Tuning a nanobody against CheD

The binder covers a mostly helical patch, with both oily and charged side chains, on the probable chemoreceptor glutamine deamidase CheD from Paracoccaceae. Every structure and every change in binding described here is a prediction, not a measurement.

Target: MAPRRGWPEGLSTQTIAVIRGEFHVSDDPEIVLSTVLGSCVSVCLYDLDRRIGGMNHYLLADASEGEAASLKYGANAMELLINNLLKRGATRARLQAKVFGGSRMNGRFADIGPRNAEFALRYLAAEDFPVVARDLGGAEARRVNFHPATGKARVVHVGGTVEPAIAAPPPPRPSTRPAASAGVTLF

Starting nanobody: QVQLQESGGGLVQPGGSLRLSCAASGFTFLDYGMGWFRQAPGKEREFVAASFAIFGRTNYADSVKGRFTISTDNAKNTVYLQMNSLNSGDTAVYYCAAARKPRRGLTSTTDPDYWGQGTQVTVSS

Structure prediction before any mutation:
């Protein structure tokens, strides 16, 4: 991702991709975490005082053995992100969440996106982590860029139909909007 | 309204096994921590086991670890307590309990929002 403006404004940044099944935590103001989401969900957690944050990328359907295994897989994805933040000095009471993804795919996977989104919202509510922004559902893929040191996120919806795939998210597409505000929603 | 009804209590010999059931209504297990407490004669009610489905976690009192197992069946909306290797110290009334705030835990008698009526377990030769 070529920078047009840094995070914060004017800062040169390095982008780290967070792909399905991964998470990343950073307090480096030069790091931006990026992910592409079809039916998968990304939860971004951050602590503004500590200036640290992280992003995961999960899909409940990655569980190998039914409903209970899916819930355990999702809980593990959340615990890994949370525990890594806490280990690096975040305070549970200060964590805030932003949640993205969960698109409804065409075909046999139509319910996976909505189910992933519902799990994230229920889990975050059970943890008492406020969800301060969300961009969930719909039929389009998303690219999410998250600046973990400040908690700022930028979302670009990728036009066209998201391909149904459990193994991989759809590839990113160029924005079709004007460059300055080209489909970017700040959260 | 949330209702909890225990069953499966009874008389059992030392070293024996028993499975308690708690039928629940009025809520979804994902939104609640579910647990078991017990109260022996003349004693205060104490924590036994808890299950937090949304977190994929279980927790046990030290006195029952390795012998008791909590589990759930979402289709039957039922939580179970499998009790093995029972001894006389396990004699008590067992209560099913539910808490709306599962993050706060379920180890204190003030944590549950709802209680069942209890089922008697007696371990006697």
């Amino acid at each position: 991702m070529a920078p047009r403006r840094g995070w914060p404004e004017g800062l040169s940044t390095q982008t780290i991709a967070v792909i399905r099944g991964e998470f990343h935590v950073s307090d480096d103001p030069e790091i931006v975490l990026s992910t592409v989401l079809g039916s998968c969900v990304s939860v971004c957690l951050y602590d503004l005082d500590r200036r640290i944050g992280g992003m995961n990328h999960y899909l409940l359907a990655d569980a190998s053995e039914g409903e209970a295994a899916s819930l355990k897989y999702g809980a593990n994805a959340m615990e890994l992100l949370i525990n890594n933040l806490l280990k690096r000095g975040a305070t549970r009471a200060r964590l805030q969440a932003k949640v993205f993804g969960g698109s409804r795919m065409n075909g046999r996977f139509a319910d996976i996106g909505p189910r992933n989104a519902e799990f994230a919202l229920r889990y975050l509510a059970a943890e008492d982590f406020p969800v301060v922004a969300r961009d969930l559902g719909g039929a389009e893929a998303r690219r999410v860029n998250f600046h973990p040191a400040t908690g700022k996120a930028r979302v670009v919806h990728v036009g066209g139909t998201v391909e149904p795939a459990i193994a991989a998210p759809p590839p990113p597409r160029p924005s079709t909007r004007p460059a300055a505000s080209a489909g970017v929603t700040l959260f | 309204q949330v209702q909890l009804q225990e069953s499966g209590g009874g008389l059992v010999q030392p070293g024996g096994s028993l499975r308690l059931s708690c039928a629940a209504s009025g809520f979804t297990f994902l939104d609640y921590g579910m647990g078991w407490f017990r109260q022996a004669p003349g004693k205060e009610r104490e924590f036994v086991a808890a299950s937090f489905a949304i977190f994929g976690r279980t927790n046990y009192a030290d006195s029952v670890k390795g012998r008791f197992t909590i589990s759930t069946d979402n289709a039957k909306n039922t939580v179970y307590l499998q009790m093995n290797s029972l001894n006389s110290g396990d004699t008590a009334v067992y209560y099913c309990a539910a808490a709306r705030k599962p993050r706060r835990g379920l180890t204190s008698t003030t944590d549950p929002d709802y209680w069942g009526q209890g089922t008697q377990v007696t371990v006697s030769s």

Numbering runs sequentially along each chain rather than by an antibody scheme. Each mutant is made from, and compared with, the best design so far, and all replacements are in the binder.

1. Is the mutant with Phe55 to Lys and Gly56 to Ser predicted to bind less or more avidly than the starting design? Less avidly. In CDR2, Phe55 rests against the target's Tyr123, Ala126 and Glu127, while Gly56 grazes its Ala75. The mutant has no reliable pose. Lysine may suit this partly oily surface poorly, but the serine could also be responsible.

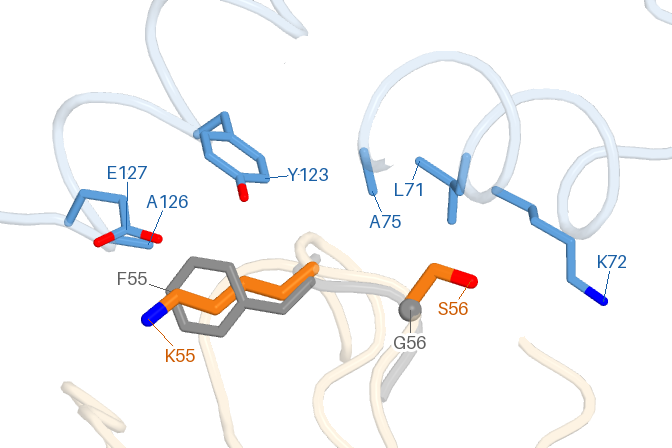
Phe55 to Lys and Gly56 to Ser near the target's Ala75, Tyr123, Ala126 and Glu127, with old side chains gray, new ones orange and target residues blue. Only one of the repeated predictions is pictured each time, with dashes for its possible hydrogen bonds; the text goes by what most predictions agree on, which may be fewer bonds.

2. After Arg103 to His, is the binder expected to bind more or less avidly? Far less avidly, it seems. This CDR3 arginine forms a salt bridge with the target's Glu127, despite lying near the target's like-charged Arg92. Histidine is shorter and mostly neutral, so it probably cannot keep the bridge, and the pose becomes uncertain.

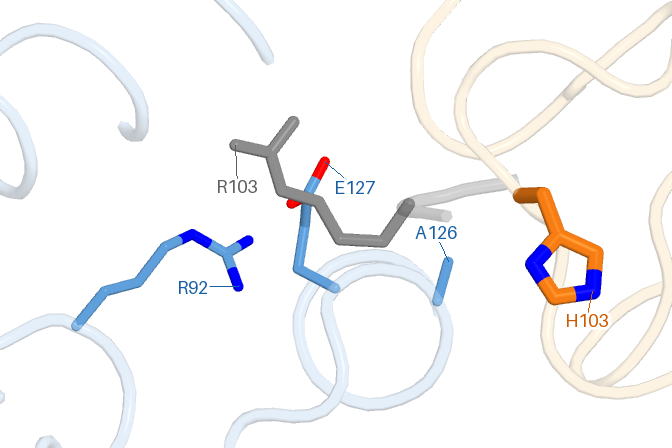
Arg103 to His beside the target's Arg92, Ala126 and Glu127.

3. Does Lys101 to Leu with Arg103 to Ser enhance predicted binding? No, it greatly reduces it. Lys101, in CDR3, only brushes the target's Asp128, while Arg103 pairs with its Glu127. Removing two positive charges beside these acids plausibly explains why no dependable pose emerges.

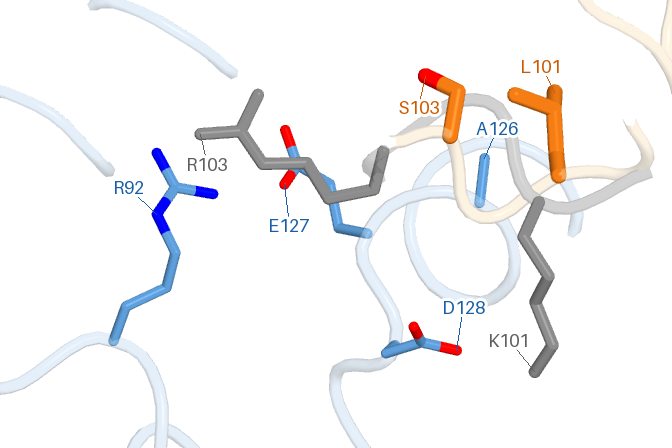
Lys101 to Leu and Arg103 to Ser, overlaid on the earlier pose near the target's Arg92, Glu127 and Asp128.

4. Does the mutant with Gly56 to Pro, Arg57 to Leu and Arg103 to Asn gain or lose computed affinity? It loses a great deal. Beforehand, Gly56 and Arg57 in CDR2 lightly touch the target's Ala75 and Glu79, respectively; afterwards, the binder cannot be placed reliably. Losing the charge at 103 may be enough, though proline could also strain CDR2.

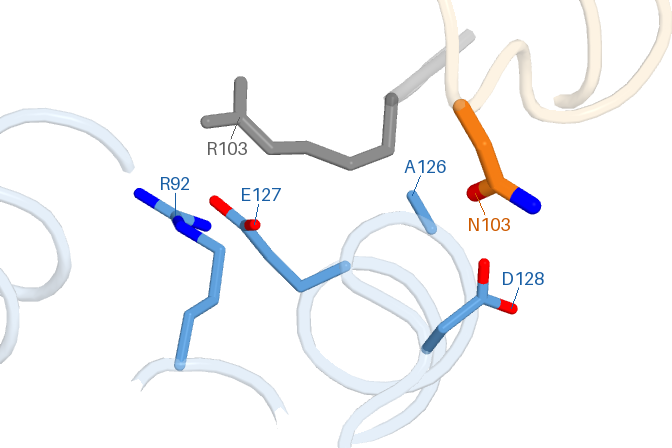
Arg103 to Asn, overlaid on the earlier pose near the target's Arg92, Glu127 and Asp128.

5. Does Gly56 to Lys with Lys101 to Pro raise predicted binding? It doesn't; it lowers it sharply. Both original residues make only glancing contacts, and the mutant's pose is uncertain, so the contacts explain little. Lysine might be repelled by the target's Lys72, or proline might distort CDR3.

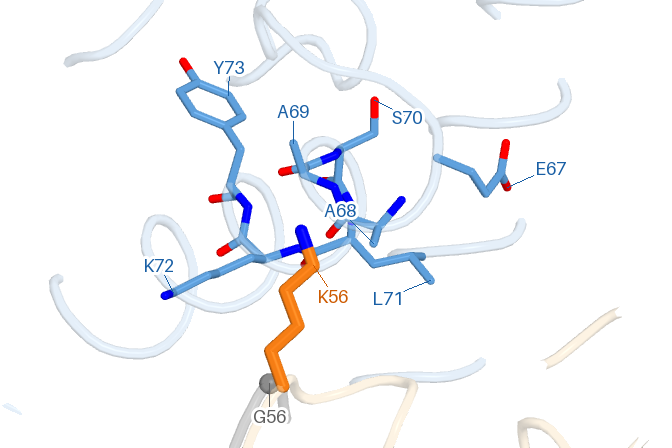
Gly56 to Lys, overlaid on the earlier pose beside the target's Glu67 through Tyr73.

6. With Gly56 to Trp, would you expect a stronger or weaker binder? Stronger, by prediction. Where glycine merely grazes the target's Ala75, tryptophan lies against its Ala68, Leu71 and Lys72. The broad ring probably buries helical surface left uncovered before, including the hydrocarbon stem of that lysine. This becomes the best design so far.

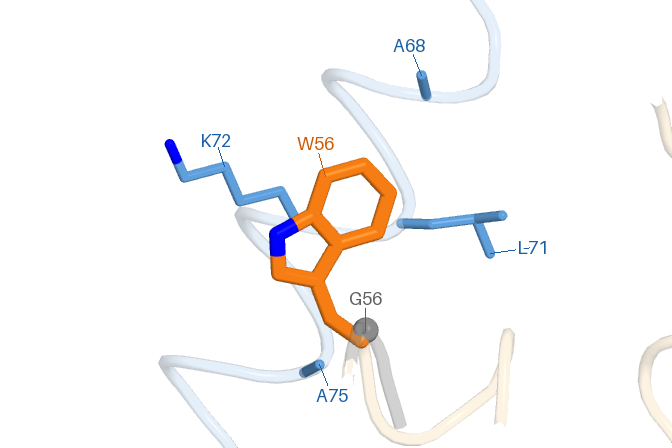
Gly56 to Trp beside the target's Ala68, Leu71, Lys72 and Ala75.

7. Is the mutant with Asp31 to Phe, Ala53 to Asp and Phe55 to Leu predicted to bind less or more avidly? Much less avidly. Asp31, in CDR1, forms a salt bridge with the target's Arg122, which phenylalanine cannot do. Ala53, in CDR2, has no steady contact, but an acid there may sit badly near the target's Leu71. Phe55's packing is also at stake, and without a trustworthy pose the three effects cannot be separated.

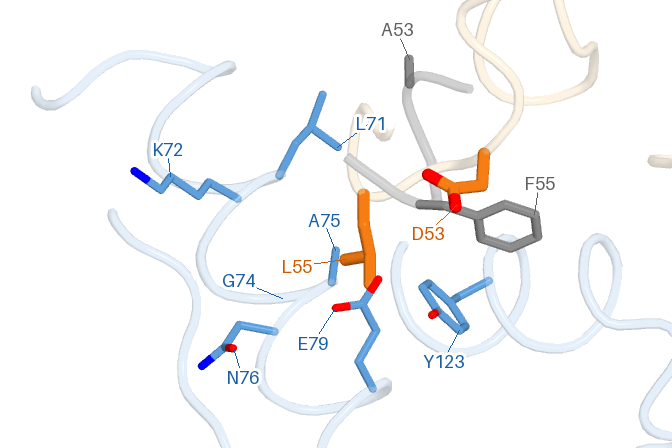
Ala53 to Asp and Phe55 to Leu, overlaid on the earlier pose near the target's Leu71, Ala75, Glu79 and Tyr123.

8. After Arg103 to Ala, is the binder expected to bind more or less avidly? Less avidly, it seems. Alanine just skims the target's Ala126 and Asp128, and the salt bridge to its Glu127 is gone. That bridge apparently outweighs any repulsion from the target's Arg92.

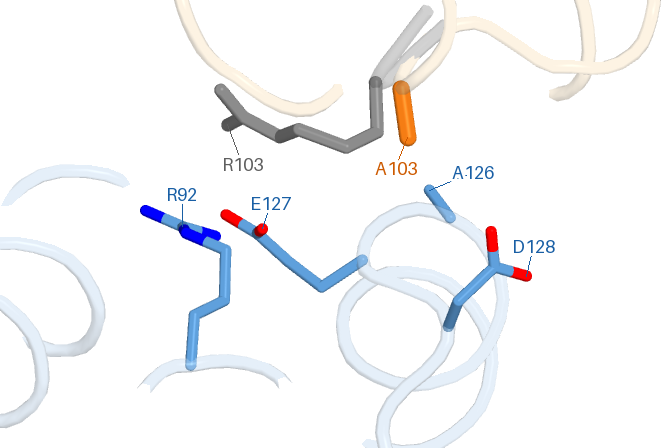
Arg103 to Ala beside the target's Arg92, Ala126, Glu127 and Asp128.

9. Does combining Leu30 to Phe, Asp31 to Asn and Arg57 to Asn enhance predicted binding? No, it reduces it severely. Leu30, in CDR1, nestles against the target's Leu71 and Arg122. Asp31 pairs with that Arg122, and Arg57 now pairs with the target's Glu79. Neutral asparagines can form neither salt bridge, and phenylalanine may crowd its neighbours; any of these could account for the unsettled pose.

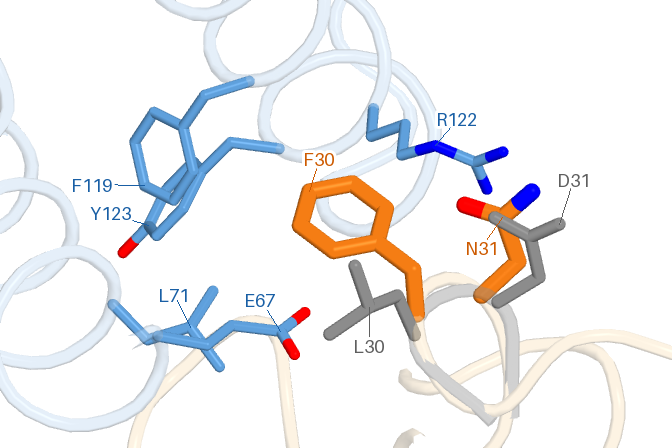
Leu30 to Phe and Asp31 to Asn, overlaid on the earlier pose near the target's Leu71, Phe119 and Arg122.

10. Does the Lys101 to Arg mutant gain or lose computed affinity? Neither; it is about unchanged. The charge is conserved, and neither side chain touches the target steadily here. The binder's Arg103 gains packing against the target's Arg92 and Glu127, with no evident benefit. The replacement is not kept.

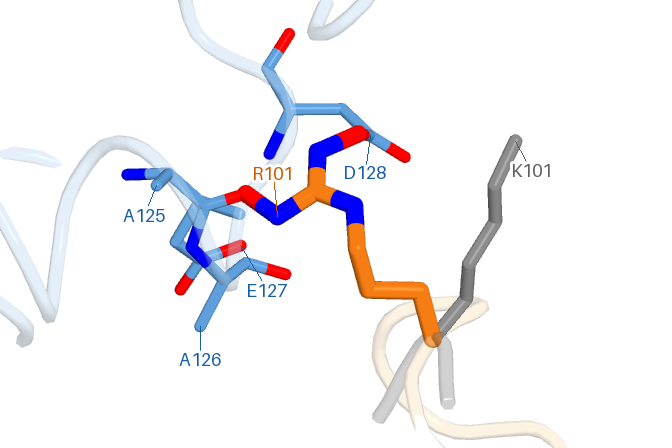
Lys101 to Arg near the target's Ala125 through Asp128.

11. Does Phe55 to Met with Arg103 to Leu raise predicted binding? It doesn't; it lowers it. Methionine keeps phenylalanine's contacts with the target's Tyr123, Ala126 and Glu127, whereas Leu103 makes no lasting contact, making it the likelier cause. The binder's Arg57 picks up a salt bridge to that Glu127, apparently without making up the loss.

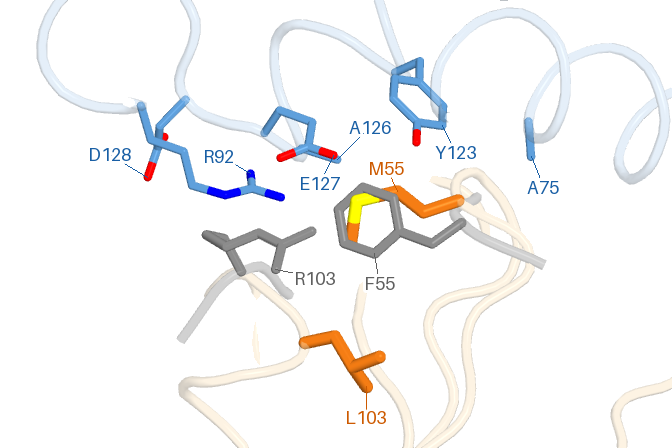
Phe55 to Met and Arg103 to Leu near the target's Arg92, Tyr123, Ala126 and Glu127.

12. With Ala53 to Leu, Phe55 to Leu and Lys101 to Arg, would you expect a stronger or weaker binder? Stronger, by prediction. Leu53 reaches the target's Leu71, adding an oily contact that alanine lacks. Leu55 keeps phenylalanine's three partners, and Arg101 still has no steady one. The binder's Arg57 also gains a salt bridge to the target's Glu127, and its framework Asn74 a hydrogen bond to the target's Glu67. Leu53 is a plausible contributor but is not tested alone. All three replacements are carried forward.

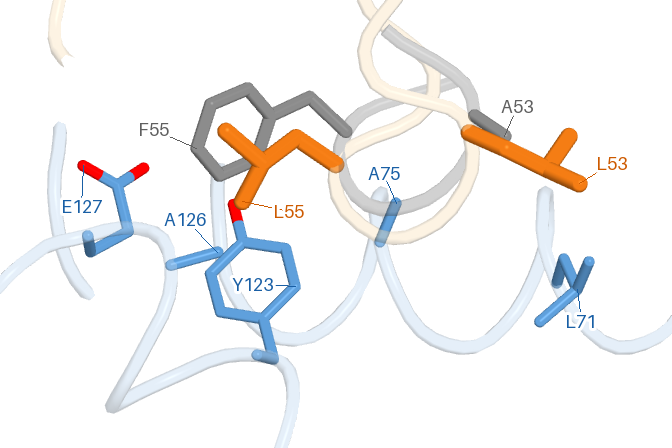
Ala53 to Leu and Phe55 to Leu beside the target's Leu71, Tyr123, Ala126 and Glu127.

13. Is the mutant with Pro102 to Tyr and Asp111 to Asn predicted to bind less or more avidly? More avidly. In CDR3, Pro102 only grazes the target's Ala126, whereas Tyr102 forms a backbone-to-backbone hydrogen bond with it, perhaps because replacing proline frees an amide NH. Position 111 has no steady contact either way, though losing its negative charge could help near the target's acids. The binder's Phe52, Arg57 and Arg101 gain contacts with the target's Ala126, Tyr123 and Asp128, respectively, while its Leu30 and Ile54 let go of the target's Leu71 and Tyr123. Both replacements are kept.

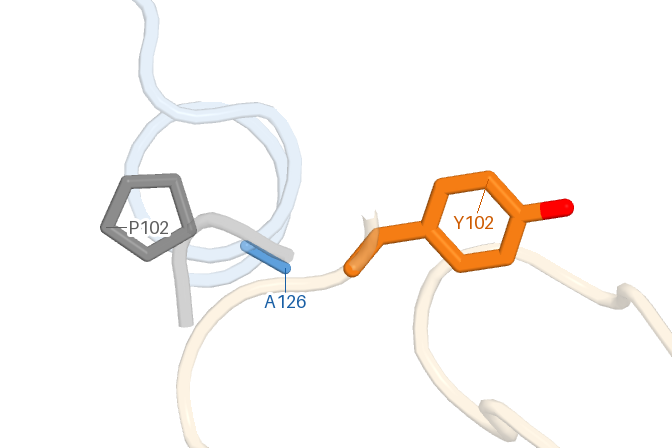
Pro102 to Tyr beside the target's Ala126, with the old binder overlaid on the new pose.

14. After Phe29 to Ile, Phe52 to Thr and Tyr102 to Pro, is the binder expected to bind more or less avidly? Less avidly, it seems. Position 29, in CDR1, has no steady contact before or after. Thr52, in CDR2, loses phenylalanine's packing on the target's Ala126, and Pro102 loses the backbone bond to it. The binder's Arg57, Arg101 and Arg103 each give up an interaction too, which small packing gains elsewhere apparently cannot offset. The grip around the target's Ala126 seems to matter, though no single replacement can be blamed.

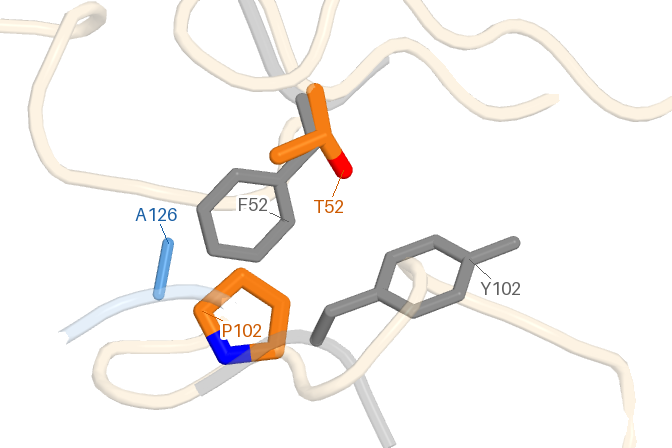
Phe52 to Thr and Tyr102 to Pro beside the target's Ala126.

15. Does Arg57 to Lys with Arg100 to Val enhance predicted binding? No, it greatly reduces it. Lys57 keeps salt bridges to the target's Glu79 and Glu127, but loses the hydrogen bond to its Tyr123 and sits near its positive Arg92. Position 100, in CDR3, just brushes the target's Ala126 either way, and the binder's Arg103 loses its salt bridge. Arginine's forked tip may serve several partners better than lysine's single amine, although Val100 could also disturb the loop.

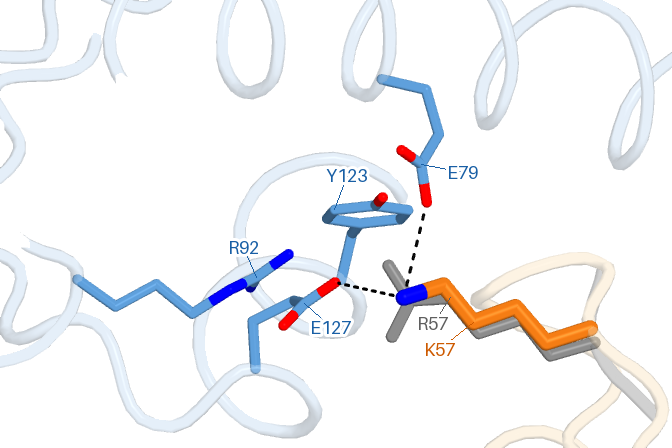
Arg57 to Lys among the target's Glu79, Arg92, Tyr123 and Glu127.

16. In this background, does the Arg103 to Ala mutant gain or lose computed affinity? It loses affinity. Arginine packs against the target's Arg92 and pairs with its Glu127, while alanine holds no steady contact. Even with the binder's Arg57 also engaging that glutamate, the long, charged side chain still seems to count.

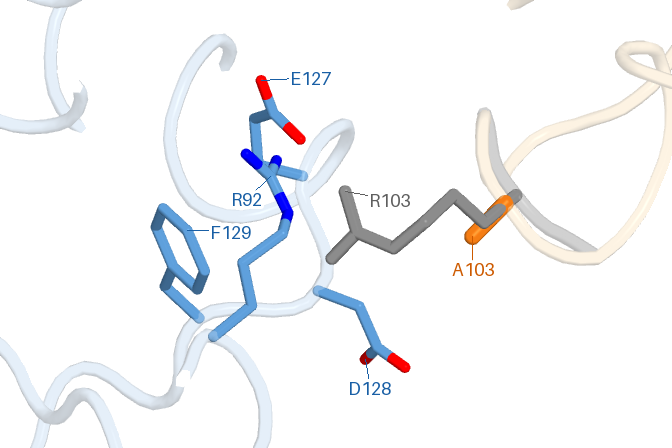
Arg103 to Ala near the target's Arg92, Glu127 and Asp128.

The best design overall is mutant 13, which has a confidently modelled interface and is predicted to bind far better than the start. It carries Ala53 to Leu, Phe55 to Leu, Gly56 to Trp, Lys101 to Arg, Pro102 to Tyr and Asp111 to Asn.

Final nanobody: QVQLQESGGGLVQPGGSLRLSCAASGFTFLDYGMGWFRQAPGKEREFVAASFLILWRTNYADSVKGRFTISTDNAKNTVYLQMNSLNSGDTAVYYCAAARRYRRGLTSTTNPDYWGQGTQVTVSS

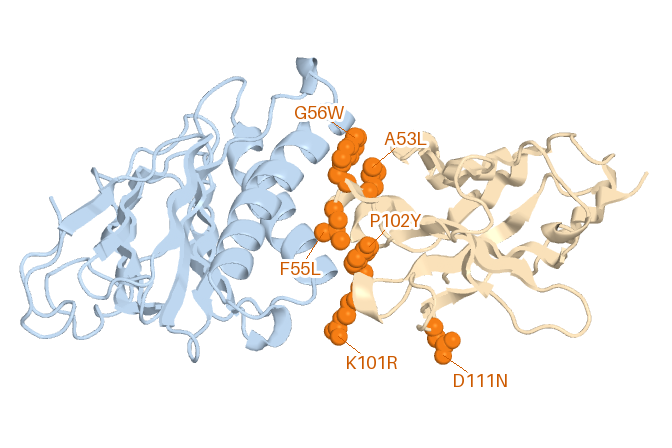
The final complex, with the target pale blue, the binder pale orange and side chains that differ from the start as orange spheres.

Against this target, the predictions favor a hydrophobic CDR2 flanked by complementary charges. The binder's Trp56, the only gain shown by a lone replacement, covers the target's Ala68, Leu71 and Lys72. Binder positions 52 to 55 suit oily side chains, which meet the target's Leu71, Phe119, Arg122, Tyr123 and Ala126; position 55 need not be aromatic.

Around this core, the predictions favor arginine at binder positions 103 and 57 for the target's Glu127, with Arg57 also reaching its Glu79 and Tyr123. The binder's Leu30 and Asp31 engage the target's Arg122, and Tyr102 bonds through its backbone to the target's Ala126. The binder's Arg101 and Arg104 pair with the target's Asp128, though their separate worth is unproven.

Above all, avoid replacing the binder's Arg103, since every mutant lacking it is predicted to bind worse. On weaker evidence from combined replacements, avoid charges at binder positions 53, 55 and 56, loss of Asp31 or Arg57, and proline at 56, 101 or 102.